# Nanobody variants against a KTSC domain-containing protein

Target, a KTSC domain-containing protein: MQRQIVESTSIKSIGYDQEEEVLEVEFQSGGVYQYIGVPRDVYGGLLAARSKGRYFGEFVRLSYPYEKIR

Starting nanobody (both chains numbered sequentially): EVQLVESGGGLVEAGGSLRLSCVASGLTLSNSLVAWFRQVPGQEREFVSHIGARGGRTYYADSVKGRFTISRDNAKNAMYLQMNELKPDDTAVYYCAAREYGAPSGSPLPPYTFWGQGTQVTVSS

Modelled complex:
């Protein structure tokens, strides 16, 4: 999945597959995770967030099933 | 009114197989994200498997990979979970869950908005 680099102390890059509603997150620590069932407006909120790490922790990390792919 | 109805649960010996079914009404599963979750009393609901709305991409929890297979029959508006090599740890109430593709969240919401009543799976040693 294509990802864009973001400004964050914890997140390195973020990608989104609109057709499958999958959010892909690469962390600065090196792990890459796919969060499934993430609505487009949640992805938009993550991109727009002042603190992407905080937004992710509040709205994504414990709310969506996920798979580690790297 | 949206309704999801699970069936196919029961008692099975370890190593055995079961097939769960989830039939939907009031909701078109071909345009929905659909999943199975399971819950043991006193524990949090656990993700089991998911199938995507369009391409049908499948996802599995690590604990069930290689043993469970999710599938969808759009003509019957149904979803299935084939469970092979069952273990006592698979004992739980299994729930069918769904959310329409593209539905707005409006706020932090669970990833699935419609849930069935559950079907009990019990695996004896």
């Amino acid at each position: 999945m294509q990802r864009q680099i973001v400004e964050s102390t914890s997140i390195k890059s973020i990608g989104y597959d609109q057709e499958e509603e999958v959010l892909e997150v690469e962390f600065q620590s090196g792990g890459v995770y796919q969060y499934i069932g993430v609505p487009r407006d949640v992805y938009g909120g993550l991109l727009a967030a002042r603190s992407k790490g905080r937004y992710f922790g509040e709205f994504v990390r414990l709310s969506y099933p996920y798979e580690k792919i790297r | 009114e949206v309704q999801l109805v699970e069936s196919g649960g029961g008692l099975v010996e370890a190593g055995g197989s079961l097939r769960l079914s989830c039939v939907a009404s009031g909701l078109t599963l071909s345009n929905s994200l659909v999943a199975w979750f399971r819950q043991v009393p006193g524990q949090e609901r656990e993700f089991v498997s998911h199938i995507g709305a369009r391409g049908g991409r499948t996802y599995y929890a690590d604990s069930v990979k290689g043993r469970f297979t999710i599938s969808r029959d759009n003509a019957k508006n149904a979803m299935y979970l084939q469970m092979n090599e069952l273990k006592p740890d698979d004992t739980a109430v299994y729930y069918c869950a769904a959310r329409e593709y593209g539905a707005p969240s409006g706020s932090p919401l669970p990833p699935y908005t419609f849930w069935g009543q559950g079907t009990q799976v019990t695996v004896s040693s």

Nothing was measured in the laboratory: every structure and outcome was a computed prediction.

## CDR2 and CDR3 at the target's acidic loop

The first mutant was Arg99Met/Gly106Arg. In CDR3, Arg99 formed a salt bridge with target Glu21, hydrogen-bonded to the Gly37 backbone and lay against Pro39; Gly106 had no stable contact. The swap gave a much weaker predicted binder, with no reliable pose. Methionine cannot form the salt bridge, a likely cause.

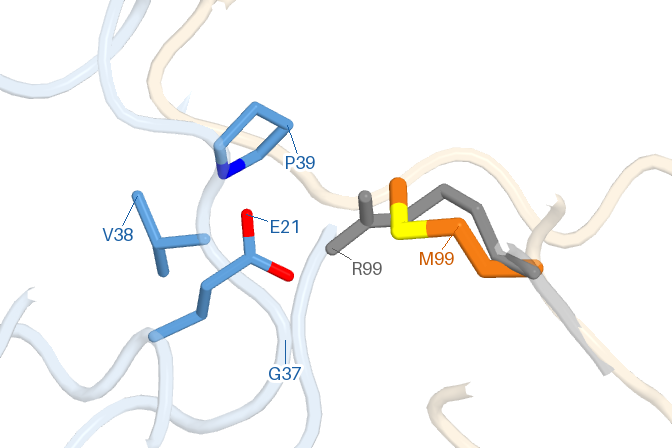
Arg99Met overlaid on the earlier pose near target Glu21, Gly37 and Pro39, with the old side chain gray, the new one orange and target residues blue. Each close-up shows one of several predicted models, with close polar atoms joined by dashes; the description keeps to bonds found in a majority of the models.

Tyr59Leu/Tyr101Leu replaced two tyrosines. Tyr59 (CDR2) contacted target Val22, Ile36 and Glu67 and hydrogen-bonded to Gln34; Tyr101 (CDR3) covered Gln18, Glu19 and Glu21 and bonded to the Gln18 backbone. In silico, binding looked unchanged, and the starting design was retained. Leu59 contacted target Ile36 and Pro65 through Glu67, while Leu101 kept Glu19 and Glu21. New bonds from binder Ala53 to target Glu20 and Arg57 to Glu67 may have offset the lost hydroxyls.

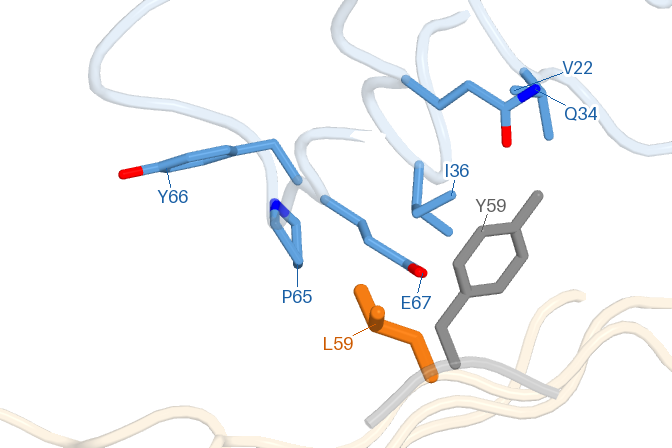
Tyr59Leu near target Gln34, Ile36, Pro65 and Glu67.

In Gly56Leu/Ser105Arg, Gly56 (CDR2) had grazed target Glu20, and Ser105 (CDR3) had touched Pro39 and bonded to Asp41 through backbone and side chain. As a result of these changes, predicted affinity fell sharply. No dependable pose emerged; either larger residue may have crowded the interface.

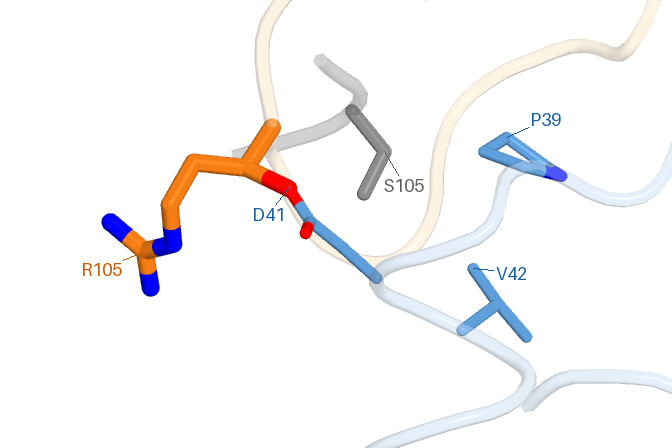
Ser105Arg near target Pro39, Asp41 and Val42.

Gly55Arg/Pro111Gly altered a CDR2 glycine whose backbone bonded to target Glu20 and a CDR3 proline resting on Tyr64 and Pro65. With both changes, the complex was predicted to be more stable, and this became the best design so far. Arg55 kept the backbone bond and added salt bridges to target Asp17 and Glu19, while Gly111 made only faint contacts. Charge complementarity was the plausible explanation, although neither change was tested alone.

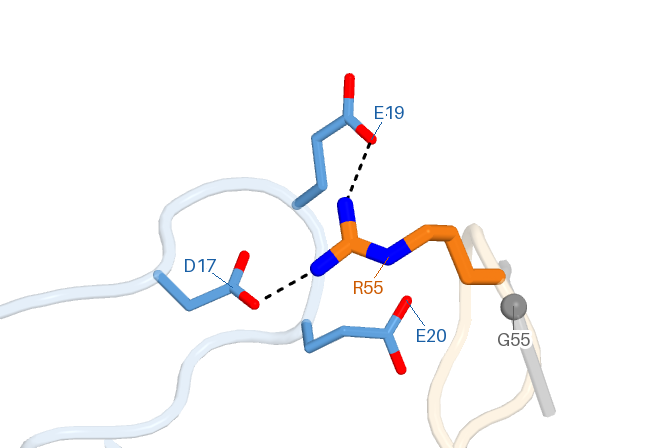
Gly55Arg near target Asp17, Glu19 and Glu20.

Arg57Thr/Arg99Ser removed two arginines: Arg57 (CDR2), bonded to target Glu20 and Gln34, and Arg99, paired with Glu21. Our calculations indicated that this strongly disfavored complex formation, leaving no reliable pose. Short, neutral residues probably suited this acidic surface poorly.

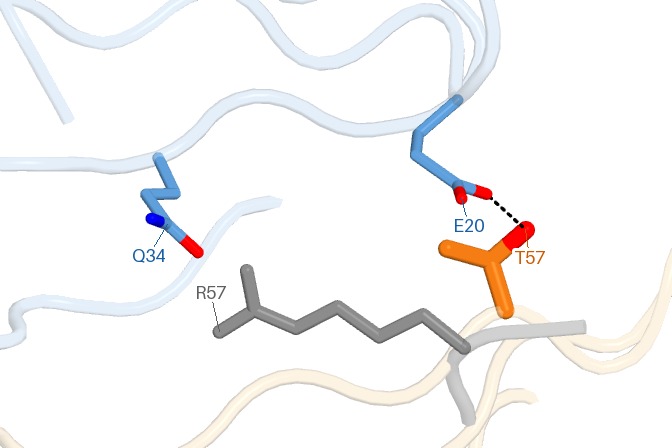
Arg57Thr near target Glu20 and Gln34.

## CDR3 and neighboring loops along the target's flank

Ser105Ala/Leu109Gly trimmed the serine bonded to target Asp41 and a CDR3 leucine that brushed Ser63. Predicted binding resembled that of the best design so far, and neither change was kept. Ala105 preserved the backbone bond to Asp41 and Gly109 still brushed Ser63, suggesting that both original side chains were dispensable.

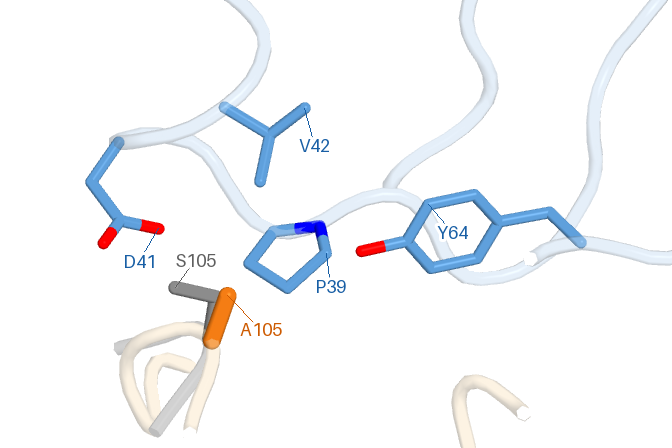
Ser105Ala near target Pro39 and Asp41.

Gly106Ala/Pro110Trp changed two CDR3 residues: Gly106 had no lasting contact, and Pro110 lightly touched target Ser63 and Tyr64. The swap yielded a stronger predicted binder and was carried forward. Trp110 lay against target Pro65 and made a backbone-to-backbone bond with Ser63, binder Arg54 gained a backbone bond to Glu20, and Ala106 stayed clear of the target. The added contacts may have helped, but neither change was isolated.

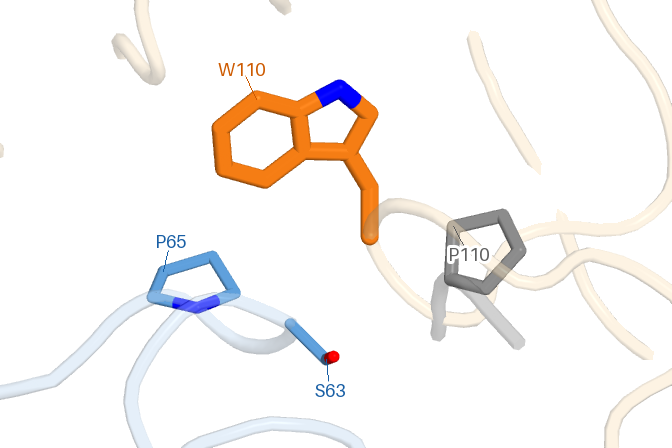
Pro110Trp near target Ser63 and Pro65.

In Tyr59His/Arg99Tyr, the original residues had engaged target Val22, Gln34, Ile36 and Glu67, and Glu21, Gly37 and Pro39, respectively. In silico, this looked like a major downgrade, and no pose could be trusted. Since position 59 had tolerated leucine, suspicion fell mainly on the lost Arg99 salt bridge.

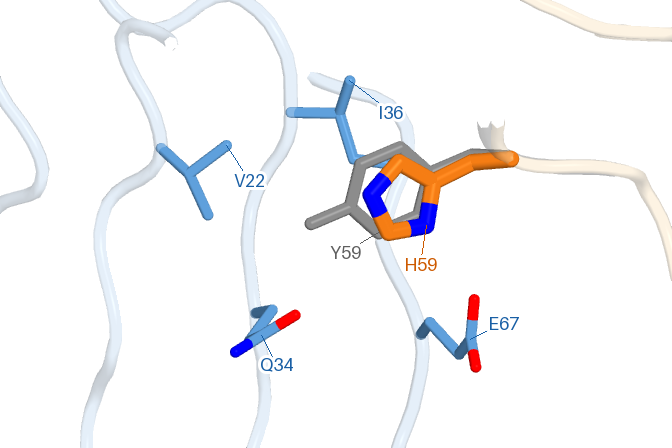
Tyr59His overlaid on the earlier pose near target Val22, Gln34, Ile36 and Glu67.

Ser105Ala/Trp110Pro replaced the serine, here resting on target Pro39, and reverted the tryptophan at Ser63 and Pro65. Predicted affinity was neither gained nor lost, so Ser105 and Trp110 stayed. Ala105 touched Pro39 and made a backbone bond to Asp41, while Pro110 only skimmed the target. That bond may have compensated, or tryptophan mattered less than its contacts implied.

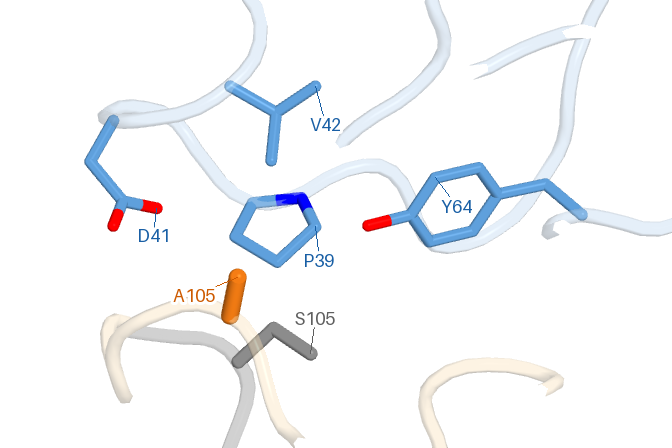
Ser105Ala near target Pro39, Asp41 and Tyr64.

Leu33Ala/Arg99Asn shortened two residues contacting target Glu21, Leu33 (CDR1) by packing and Arg99 by charge pairing. With these changes, the complex was expected to be far less stable. Neither replacement held a lasting contact, probably because both were too short to reach.

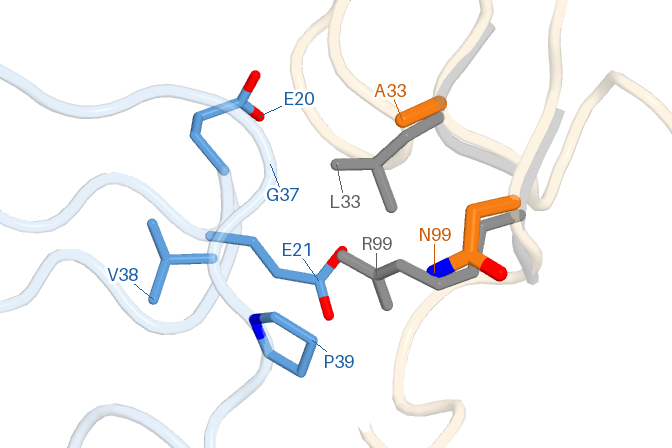
Arg99Asn and Leu33Ala near target Glu21, Gly37 and Pro39.

Gly52Ser/Gly111Glu added side chains where Gly52 (CDR2) grazed target Glu20 and Gly111 grazed Ser63 and Tyr64. Our calculations indicated that binding was strongly disfavored, with no credible pose. Crowding, or extra negative charge near an acidic target, could have been responsible.

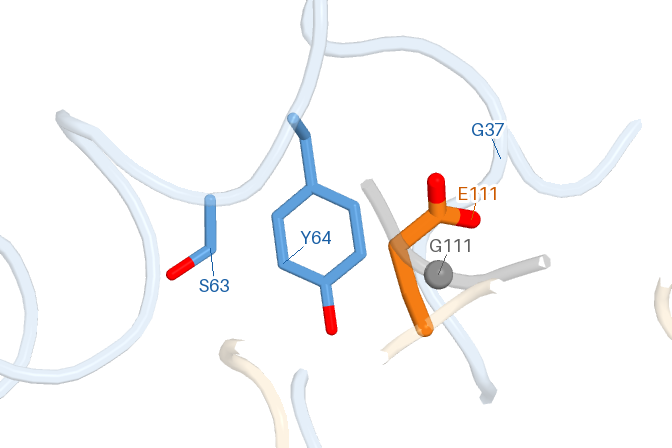
Gly111Glu near target Gly37, Ser63 and Tyr64.

Pro104Lys/Leu109Gly changed CDR3 residues lightly touching target Pro39 and Asp41, and Ser63, respectively. Predicted binding surpassed that of the best design so far, and both changes were adopted. Lys104 lay against target Asp41 without a salt bridge, Gly109 lost contact, and binder Trp110 lost its bond to Ser63. Because Leu109Gly had appeared in a neutral pair, the lysine's positive charge seemed the likelier contributor.

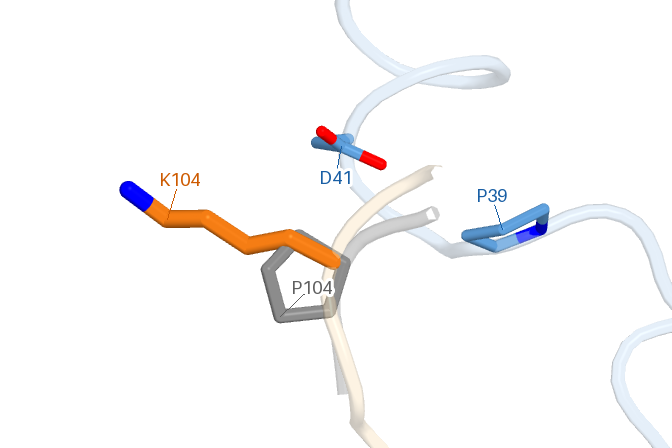
Pro104Lys near target Pro39 and Asp41.

## CDR3 between target Glu21 and Pro65

Arg99Tyr/Gly102Glu altered two partners of target Glu21, the salt-bridging Arg99 and the backbone-bonded Gly102. The swap produced a much weaker predicted binder without a dependable pose. Removing a positive charge and adding a negative one beside Glu21 probably turned attraction into repulsion.

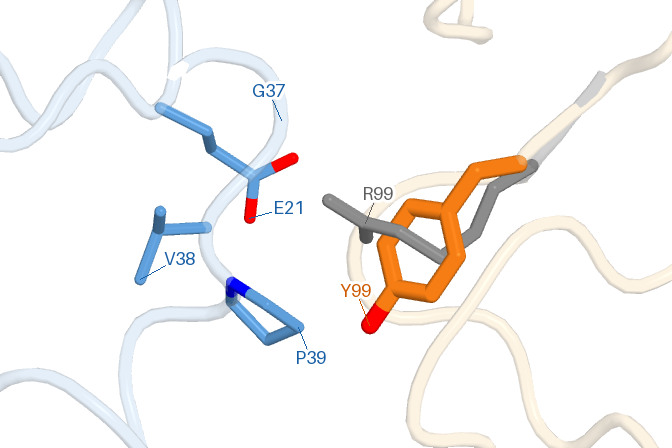
Arg99Tyr overlaid on the earlier pose near target Glu21, Gly37 and Pro39.

In Tyr101Arg/Gly111Thr, the tyrosine had covered target Gln18, Glu19 and Glu21, and the glycine had skimmed Gly37, Ser63 and Tyr64. In silico, binding looked far poorer. Arg101 touched Glu19 and Glu21 without salt bridges, and Thr111 pressed against Gly37 and Tyr64. Other contacts rearranged: binder Arg54 paired with target Glu19, but Arg57 lost Glu20 and Arg99 lost Pro39. Either change may have shifted the fit.

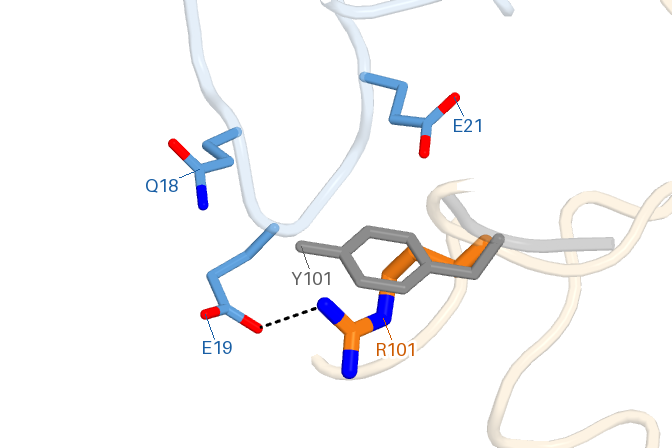
Tyr101Arg near target Gln18, Glu19 and Glu21.

Tyr101Pro alone replaced the same tyrosine, which hydrogen-bonded to the target's Gln18 backbone. As a result, predicted affinity dropped steeply, and no reliable pose remained. Since leucine had been tolerated, proline's short reach or backbone constraint was a likelier cause than the missing hydroxyl.

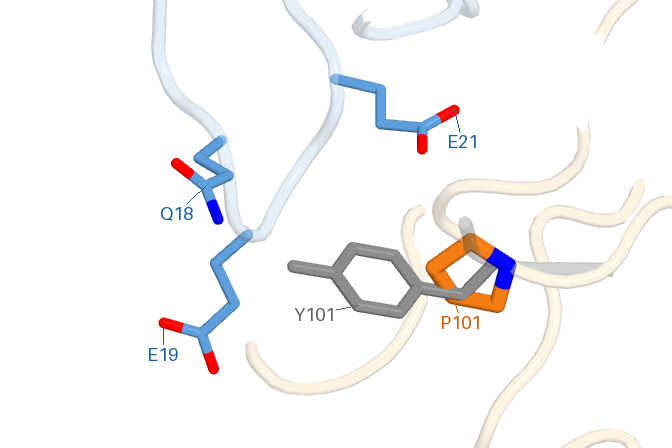
Tyr101Pro near target Gln18, Glu19 and Glu21.

Pro108Gly changed a CDR3 proline with no stable target contact. With glycine there, the complex was predicted to be more stable, making this the best design so far. Gly108 also stayed clear of the target, and binder Lys104 lost its contact with Asp41. The contacts did not explain the gain; a more flexible loop might have settled better.

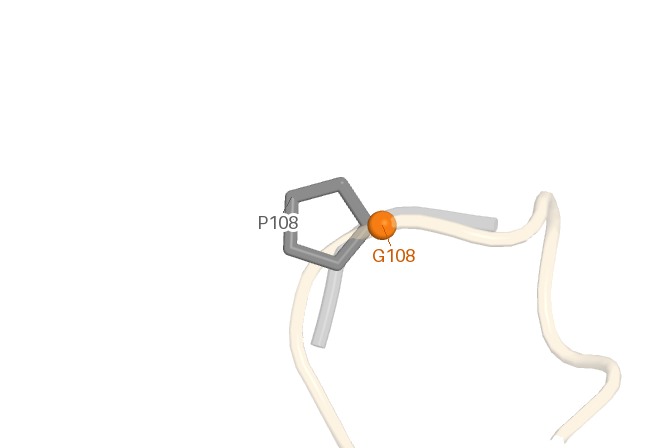
Pro108Gly, with no target residue close enough to be drawn.

In Leu33Asn/Trp110Gly, Leu33 had rested on target Glu21 and Trp110 on Ser63, Tyr64 and Pro65. Our calculations indicated that the pair strongly disfavored complex formation. Asn33 hydrogen-bonded to Glu21 and binder Arg55 gained a salt bridge to Glu20, but Gly110 only brushed Ser63 and Tyr64, and framework Phe47 lost target Ile36. Lost nonpolar packing may have outweighed the polar gains.

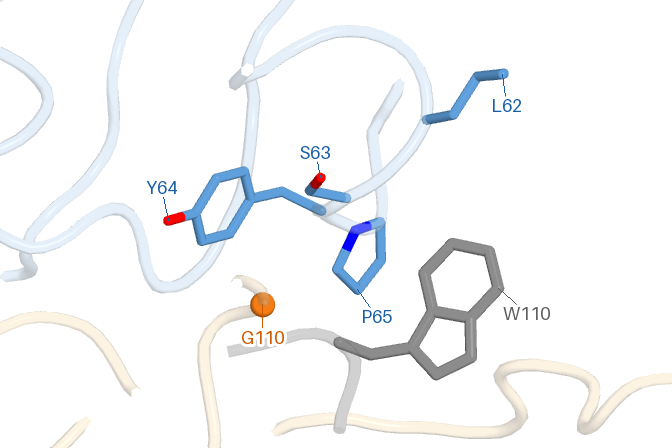
Trp110Gly near target Ser63, Tyr64 and Pro65.

Ala103Ile/Trp110Ile replaced a CDR3 alanine grazing target Pro39 and the tryptophan covering Ser63 through Pro65. Predicted binding trailed far behind that of the best design so far. Ile103 still only grazed Pro39, and Ile110 lost Pro65, skimming just Ser63 and Tyr64. Tryptophan's broad surface may have mattered in this more flexible loop, although the isoleucine at 103 could also have been responsible.

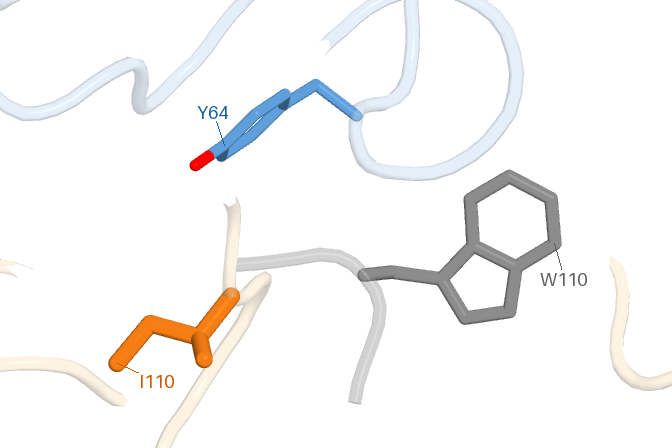
Trp110Ile near target Tyr64, with the previous binder overlaid on the new pose.

## The interface as a whole

The best design overall carried Gly55Arg/Pro104Lys/Gly106Ala/Pro108Gly/Leu109Gly/Trp at 110 (Pro110Trp)/Pro111Gly. It was predicted to bind far better than the starting nanobody, with a confidently modelled interface.

Final sequence: EVQLVESGGGLVEAGGSLRLSCVASGLTLSNSLVAWFRQVPGQEREFVSHIGARRGRTYYADSVKGRFTISRDNAKNAMYLQMNELKPDDTAVYYCAAREYGAKSASGGWGYTFWGQGTQVTVSS

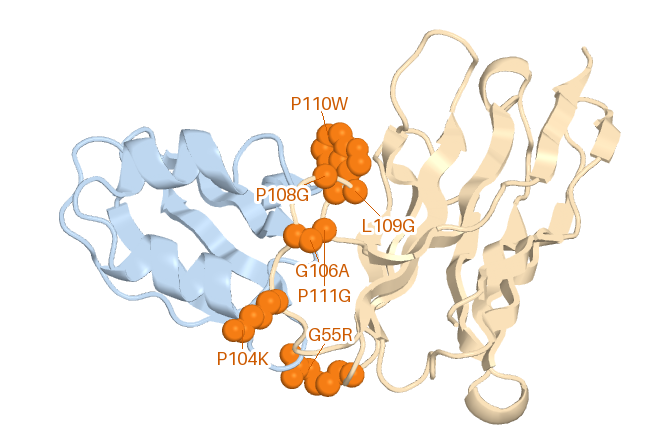
The final complex, with the target pale blue, the binder pale orange and side chains differing from the start as orange spheres.

The predictions favored well-placed arginines against the target's acidic loop: Arg55 at Asp17 and Glu19, Arg57 at Glu20 and, above all, Arg99 at Glu21. Every mutant lacking Arg99 fared far worse, although each carried a second change. Binder Leu33 and the Gly102 backbone also engaged Glu21, while framework Lys65 paired with target Glu67.

They also favored sizeable hydrophobic side chains, tyrosine or leucine, at binder positions 59 and 101. Binder Phe47, His50 and Tyr59 covered target Ile36, and Trp110 covered Ser63 through Pro65, though proline had been tolerated at 110 earlier. Small residues suited position 105 beside target Asp41, and glycine suited 108, 109 and 111.

Proline at 101 was disfavored on its own. Paired changes further cautioned against arginine at 101 or 105, glutamate at 102 or 111, enlarging Gly52 or Gly56, and replacing Leu33 or, in the glycine-rich loop, Trp110.